Shaping a minibinder against a Nocardia CRP-like cAMP-binding protein

A phenylalanine on a helix of the CRP-like cAMP-binding protein from Nocardia offers its ring to two helices of a 90-residue minibinder at once. It lies at one end of a largely hydrophobic patch, with a pair of phenylalanines at the other. All structures and binding effects described here are computed, and none is measured.

Target sequence: MGTQTICDPEELRTLFLFEKLDDDQLAWLCRDGRVEYFEPGPVYREGDAATCFYVLMDGEVVLTKLSAGEEIELVRTDHRGSYAGAWTAYMGDKAEENYNGSLTVTRPSKFFVLDAGTFARMMQDWFPMALHLLEGVFFGNRTPTRSSASASGCWRWARCPRA

Starting binder sequence: SDEDDEEFDEEFRRALRRFAAGGDSAAFRNPAFWRRVDEAAGMSPDEIVEVLRDAKAKSSRAAKDLFVGIMQKLPEKESRQSIILKLLAQ

Modelled complex:
């Protein structure tokens, strides 16, 4: 469980997912979301209820999955703006109810955090963010790295070369 | 209600204009492009998604232009949302 700290809308604007949002939308994110600080260790484990959407603001994370009794490292990244957790919540009744992998931070890390329901409403109500995701995911010329945990911890934007 | 739908449509169209940044594409001045858009906008959401997938395989820019044109022509919010969500689910 992370320690809550101050949310700065201008810091959120530096994250790829939120860079197209206006000032009112960024202020809204700080009111309905939160910034949490984590010491090295688990953020969530495979099989836990998928209640939160996480965006890396600073630090380094590892996503693992249990396969044949062994933890397999799927992704490791320090890319600011990488997101994980309940990202399928925007799918409504097709959303995954449990995390499909475990998320661990490897050094002191900071995340922007939204409850899954809040994220789902945001994606449905604020199509600038959905359209921006489409630009990277579907219309981009780059091939995102696929992983077996993409439904629980999408790394598409973390894998695109930052210009 | 009609008021809520009009407000959503206005916000959507504003967002769509920003999404299409650099959108002085010559395609938007081409009557053949708009005939293609009109044809596609008459299809079901699933058919439109397939049209966009096929276009993307040939040219990401052309697919993006076509998407923008189709979204401008579709009157129903639910149809626009369905297409966007289906594309993201890939």
């Amino acid at each position: 469980m992370g320690t809550q700290t101050i949310c700065d809308p201008e810091e959120l604007r530096t994250l790829f997912l939120f860079e197209k949002l206006d000032d009112d939308q960024l202020a809204w994110l700080c009111r309905d979301g939160r910034v949490e600080y984590f010491e090295p260790g688990p953020v969530y484990r495979e099989g836990d209820a998928a209640t939160c959407f996480y965006v890396l603001m600073d630090g380094e994370v590892v996503l693992t999955k249990l396969s044949a009794g062994e933890e397999i490292e799927l992704v490791r990244t320090d890319h600011r703006g990488s997101y994980a957790g309940a990202w399928t919540a925007y799918m409504g009744d097709k959303a995954e109810e449990n995390y499909n992998g475990s998320l661990t931070v490897t050094r002191p890390s900071k995340f922007f955090v939204l409850d899954a329901g809040t994220f789902a409403r945001m994606m449905q109500d604020w199509f600038p963010m959905a359209l921006h995701l489409l630009e990277g995911v579907f219309f981009g010329n780059r091939t995102p790295t696929r992983s077996s945990a993409s439904a629980s911890g999408c790394w598409r934007w973390a894998r695109c070369p930052r210009a | 209600s009609d008021e809520d739908d009009e407000e959503f449509d206005e916000e959507f169209r504003r967002a769509l204009r920003r999404f299409a940044a650099g959108g002085d594409s010559a395609a938007f001045r081409n009557p053949a492009f708009w005939r293609r858009v009109d044809e596609a906008a008459g299809m079901s959401p699933d058919e439109i998604v397939e049209v966009l997938r096929d276009a993307k395989a040939k040219s990401s820019r052309a697919a993006k232009d076509l998407f923008v044109g189709i979204m401008q022509k579709l009157p129903e919010k639910e149809s626009r949302q369905s297409i966007i969500l289906k594309l993201l689910a890939q």

That ring is target F127, and at the start it meets binder F8 and F12 on helix 1 and Q81 and I84 on helix 6. Binder F67 covers target L131 and L134 in the middle of the patch, while helices 4 and 5 reach target F138 and F139. Every substitution is in the binder, and any residue numbered above 90 belongs to the target. Each round is compared with the parent sequence, the best design so far.

Round 1 introduces F19M/K56N/L85F, which on this prediction would make binding much stronger. On helix 6, L85 touched only target Y90, whereas F85 also reaches M123, Q124 and F127. On helix 4, N56 keeps the lysine's packing against F138 and F139 and adds a hydrogen bond to the F138 backbone. On helix 1, M19 retains F139 but gives up L131 and E135. The broader ring and the new bond are both plausible gains, though their effects cannot be separated. All three substitutions are carried forward.

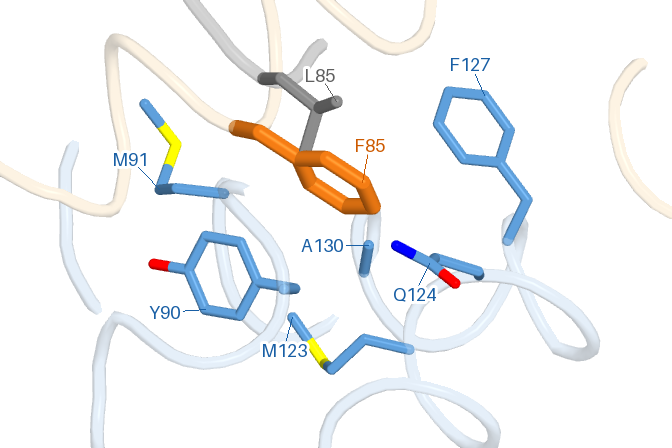
Binder L85F beside target Y90, M123, Q124 and F127, with the old side chain gray, the new one orange and target residues blue. Throughout, dashed lines are the polar contacts of just the one model drawn; the discussion ignores those that don't recur across predictions.

Round 2 tests E11Q/L16N/L88V, and the computed verdict on binding is much worse. In the parent sequence, E11 rests on target P128, L16 grazes L131, and L88 lies against target W87, A130, L133 and L134, with a backbone hydrogen bond to W87. The variant cannot be placed reliably, so its contacts are unknown. A shorter valine may underfill that hydrophobic corner.

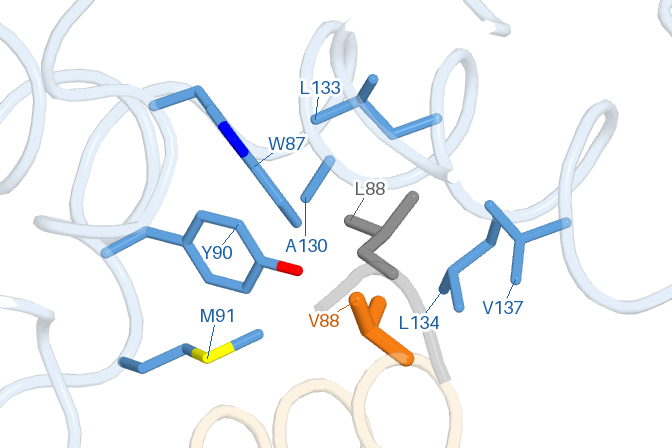
Binder L88V near target W87, A130, L133 and L134.

In the L16M/R53K/F85T variant of round 3, predicted recognition of the target is far poorer than in the parent sequence. Binder L16 and R53 only brushed the target, while F85 spanned target Y90, M123, Q124 and F127. No dependable complex emerges, but trading that ring for a small polar threonine seems the likeliest cause.

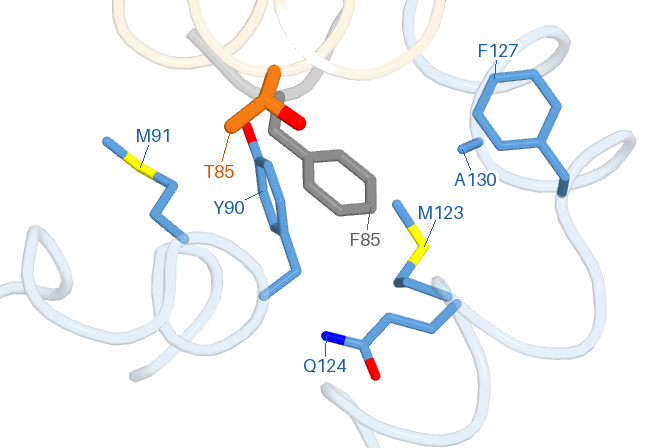
Binder F85T with target Y90, M123, Q124 and F127.

Round 4 brings F8W/I84T, which is predicted to strengthen binding. On helix 1, F8 lay against target F127 and P128. W8 keeps F127 and forms a hydrogen bond to the Q124 backbone, something an indole NH can do and a phenyl ring cannot. On helix 6, the smaller T84 keeps F127 and L134 but releases A130 and L131. Elsewhere, binder A15 shifts from L131 to P128, and L88 leaves target W87. The new bond may outweigh the lost packing, although neither substitution is tested alone. Both join the parent sequence.

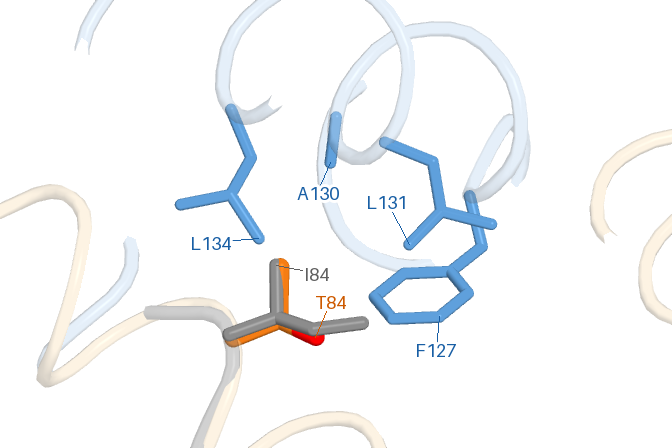
Binder I84T among target F127, A130, L131 and L134.

For Q81K/Q90S in round 5, the modelled verdict is that binding worsens. Binder Q81 made a hydrogen bond to the backbone of target Q124. K81 still bonds to that residue and touches F127, but its bond is no longer to the backbone, and W8 loses its own backbone bond there. At the binder's tip, S90 skims F138 where glutamine had no steady partner. Disturbed bonding around Q124 may explain the decline, and the parent sequence stays.

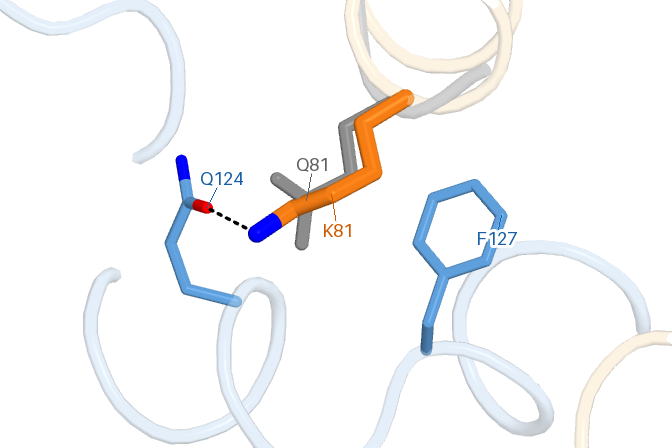
Binder Q81K next to target Q124 and F127.

With W8I/T84I/Q90Y in round 6, recognition is expected to be far poorer than in the parent sequence. I8 has no lasting contact, so the tryptophan's hold on target Q124 and F127 is gone, and A15 leaves P128. I84 regains L131, while the new terminal tyrosine only grazes target W87 and R156. Since isoleucine served at position 84 in earlier designs, suspicion falls mainly on the missing ring at position 8.

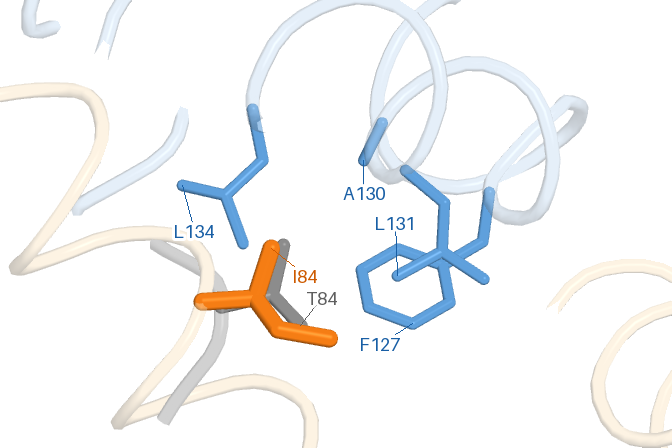
Binder T84I facing target F127, A130, L131 and L134.

Round 7 makes N56A/T84V, which by this calculation would leave binding much weaker. A56 still touches target F138 but has no amide to bond to its backbone. V84 adds packing on A130 and L131, yet the hydrogen bonds from binder W8 to Q124 and from S60 to the F139 backbone disappear. Extra hydrophobic contact apparently does not repay the loss of these polar links.

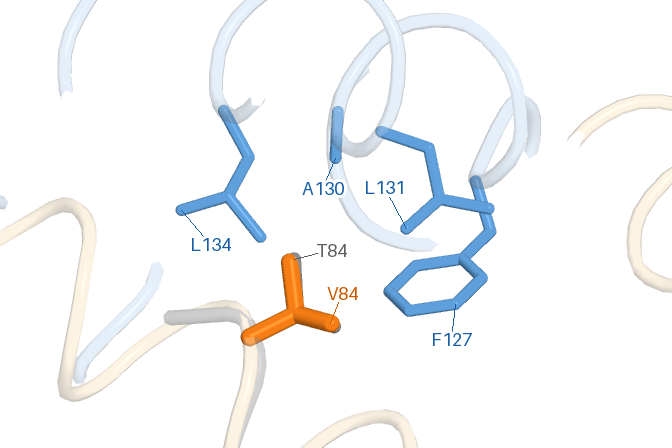
Binder T84V against target F127, A130, L131 and L134.

Round 8 tries R53H/K64A, and predicted binding is greatly worsened. On helix 5, K64 formed a salt bridge with target E135, whereas A64 touches only F138 and F139. H53 loses the arginine's faint contact with F138. Nearby binder residues gain packing on the two rings, but N56 and S60 lose their bonds to the target backbone. The charge pair may help to hold this end of the interface in register.

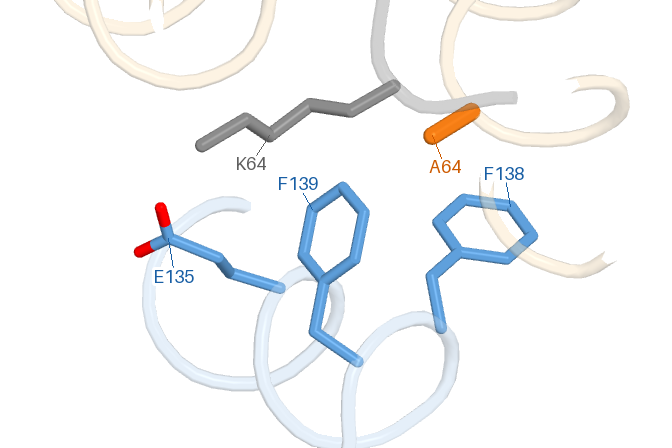
Binder K64A near target E135, F138 and F139.

In round 9, the M19N/S60T/K64R variant is modelled as recognizing the target far less well than the parent sequence. R64 keeps the positive charge but not the salt bridge to E135, and N19 scarcely reaches that glutamate, on which methionine rested. T60 stays against F139 without the serine's hydrogen bond, and the distant W8 bond is also lost. Similar chemistry, it seems, does not guarantee a similar fit.

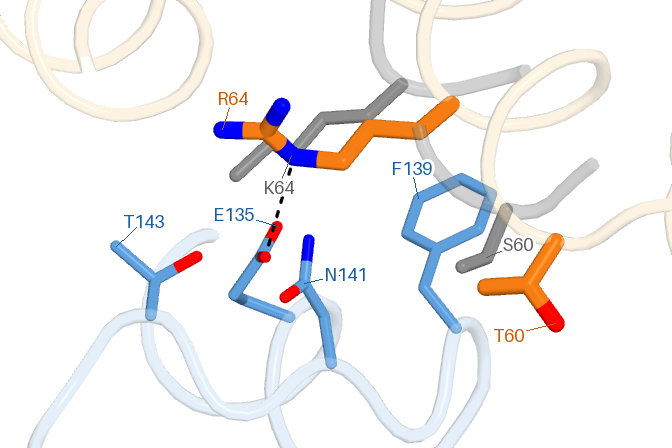
Binder K64R and S60T with target E135, F139, N141 and T143.

Round 10 introduces W8Y/A57E/F67Y, which on this prediction would weaken binding. Y8 keeps target F127 but loses the bond to Q124, and E57 finds no steady partner where alanine brushed R142. Y67 covers L131, L134 and F139 just as phenylalanine did. The cost may lie in the lost bond or in a hydroxyl placed among hydrophobic side chains. The parent sequence is retained.

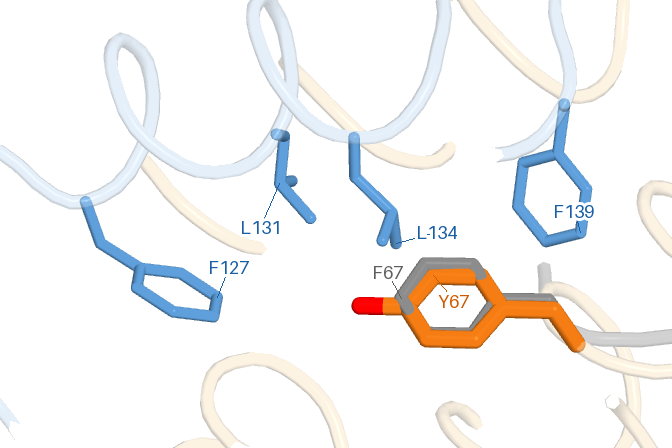
Binder F67Y beside target L131, L134 and F139.

For A15P/A63K in round 11, the computed verdict is much worse binding. Binder A15 sat against target P128 and A63 against F139, and the variant has no trustworthy bound arrangement. Proline lacks the backbone NH that a helix needs, and lysine may be too long for a space fitted to a methyl group, so either could be responsible.

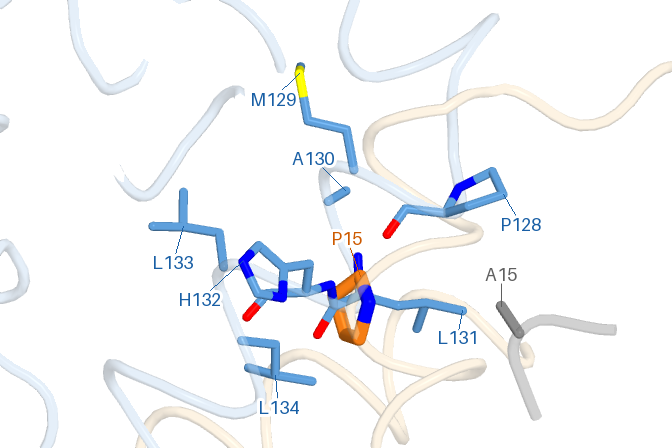
Binder A15P, overlaid on the parent's pose, near target P128 and L131.

In the L52F/F67D/R80A variant of round 12, predicted recognition falls far below that of the parent sequence. Binder L52 and R80 had only marginal contacts, with F138 and F127 respectively, while F67 lay across L131, L134 and F139. The new placement is uncertain, but burying a charged aspartate on that nonpolar surface would probably be costly.

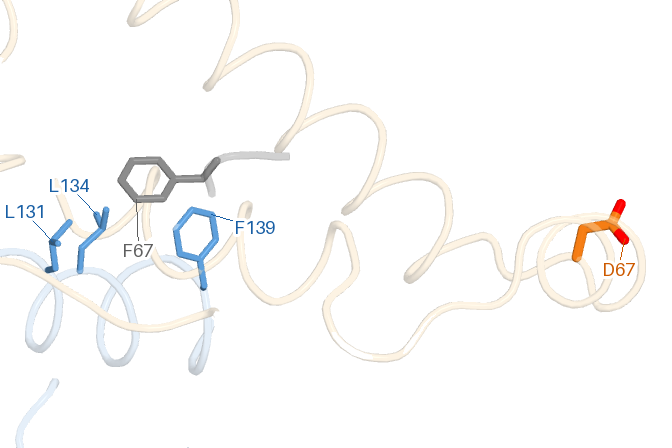
Binder F67D, overlaid on the parent's pose, with target L131, L134 and F139.

Round 13 alters helix 6 with Q81D/L87F/L88I, which is expected to make binding much weaker. Binder Q81 bonded to the Q124 backbone, L87 met L134 and F138, and L88 met L133 and L134. Without a reliable complex, the cause remains open. Aspartate cannot donate the glutamine's hydrogen bond, and the two reshaped hydrophobic side chains may fit less well than leucines.

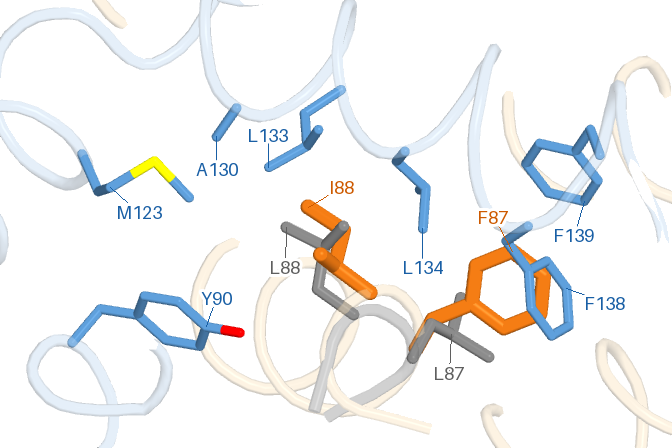
Binder L88I and L87F, set on the parent's pose, beside target L133, L134 and F138.

Round 14 tests E11Y/F67Q/F85W, and modelled binding worsens sharply. The substitutions affect E11 at target P128, F67 in the middle of the patch and F85 between target Y90 and F127. The variant settles into no convincing position. A polar residue at 67 is again suspect, though the larger rings at 11 and 85 may contribute.

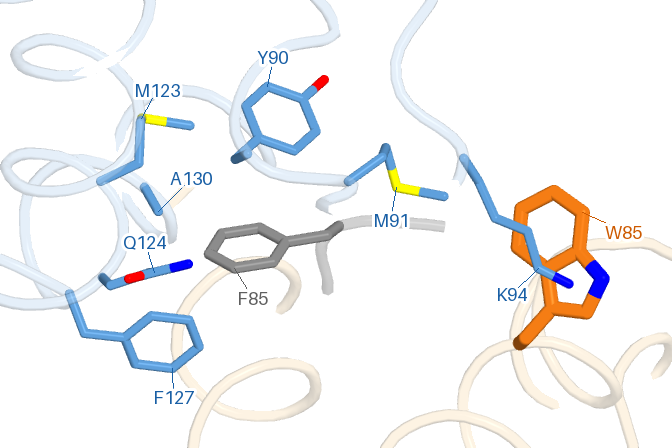
Binder F85W, set on the parent's pose, among target Y90, M123, Q124 and F127.

With F12E/R80L in round 15, computed recognition is far poorer than in the parent sequence. On helix 1, F12 lay against target F127 and L131. E12 touches F127 and P128 instead, and neighboring W8 loses its bond to Q124. L80 remains as peripheral as the arginine was, which points toward the exchange of a ring for a charge at position 12.

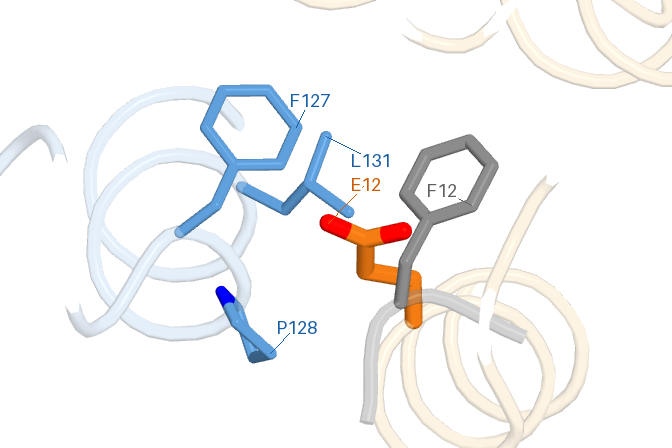
Binder F12E near target F127, P128 and L131.

Round 16 makes S60L/F85W, which on this prediction would weaken binding greatly. L60 still touches target F139 but has no hydroxyl to bond to its backbone. W85 keeps target Y90, Q124 and F127 while losing M123, and both W8 and Q81 lose their bonds to the Q124 backbone. Added bulk may be displacing the binder at either end of the site.

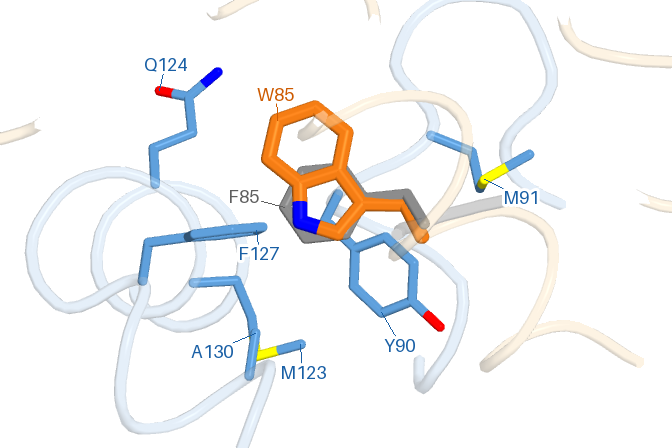
Binder F85W facing target Y90, M123, Q124 and F127.

For F12W/L52H/L87A in round 17, the predicted verdict is much worse binding. Binder F12 covered F127 and L131, L52 grazed F138, and L87 bridged L134 and F138. No credible complex is available to explain the result. Alanine may leave a hydrophobic gap at 87, or tryptophan may crowd position 12.

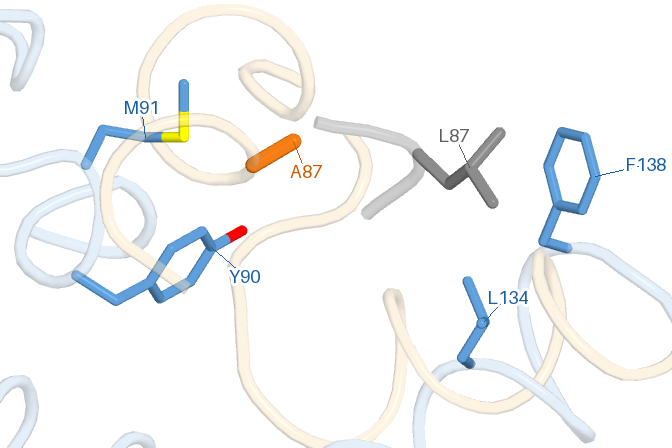
Binder L87A, overlaid on the parent's pose, with target L134 and F138.

The best design overall is the parent sequence established in round 4, carrying F8W/F19M/K56N/I84T/L85F. Its interface is modelled with confidence, and it is predicted to bind far better than the starting design.

Final binder sequence: SDEDDEEWDEEFRRALRRMAAGGDSAAFRNPAFWRRVDEAAGMSPDEIVEVLRDANAKSSRAAKDLFVGIMQKLPEKESRQSITFKLLAQ

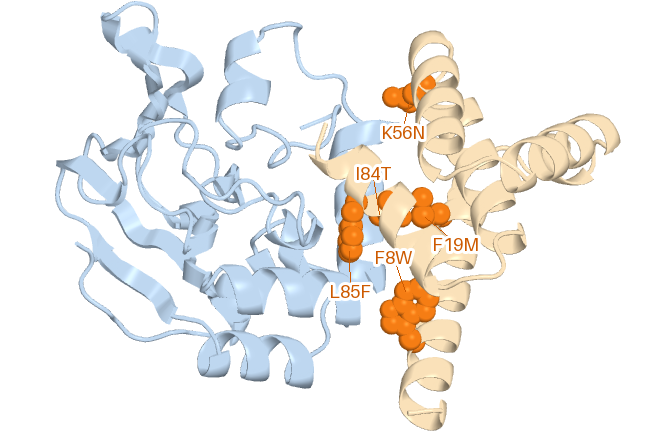
The whole final complex, with the target pale blue, the binder pale orange and side chains that differ from the start as orange spheres.

The predictions favor a binder that covers this target's hydrophobic patch closely and is fastened by hydrogen bonds at both ends. Around target F127, they favor aromatic side chains at binder positions 8, 12 and 85, with a small threonine accommodated at 84. Across target L131, L133, L134, F138 and F139, they favor phenylalanine at 67, leucines at 87 and 88, and a compact alanine at 63. Binder W8 and Q81 supply hydrogen bonds to the Q124 backbone, N56 and S60 do the same for F138 and F139, and K64 pairs with E135.

Because the substitutions come in groups, the cautions for individual positions are inferences. The predictions argue against charged or small polar residues in place of the rings, against tryptophan at 85, and against proline or long side chains where alanines 15 and 63 meet the target. They also disfavor shortening or reshaping the leucines at 87 and 88, and giving up the salt bridge or a hydrogen bond to the backbone of Q124, F138 or F139, even in return for more hydrophobic contact.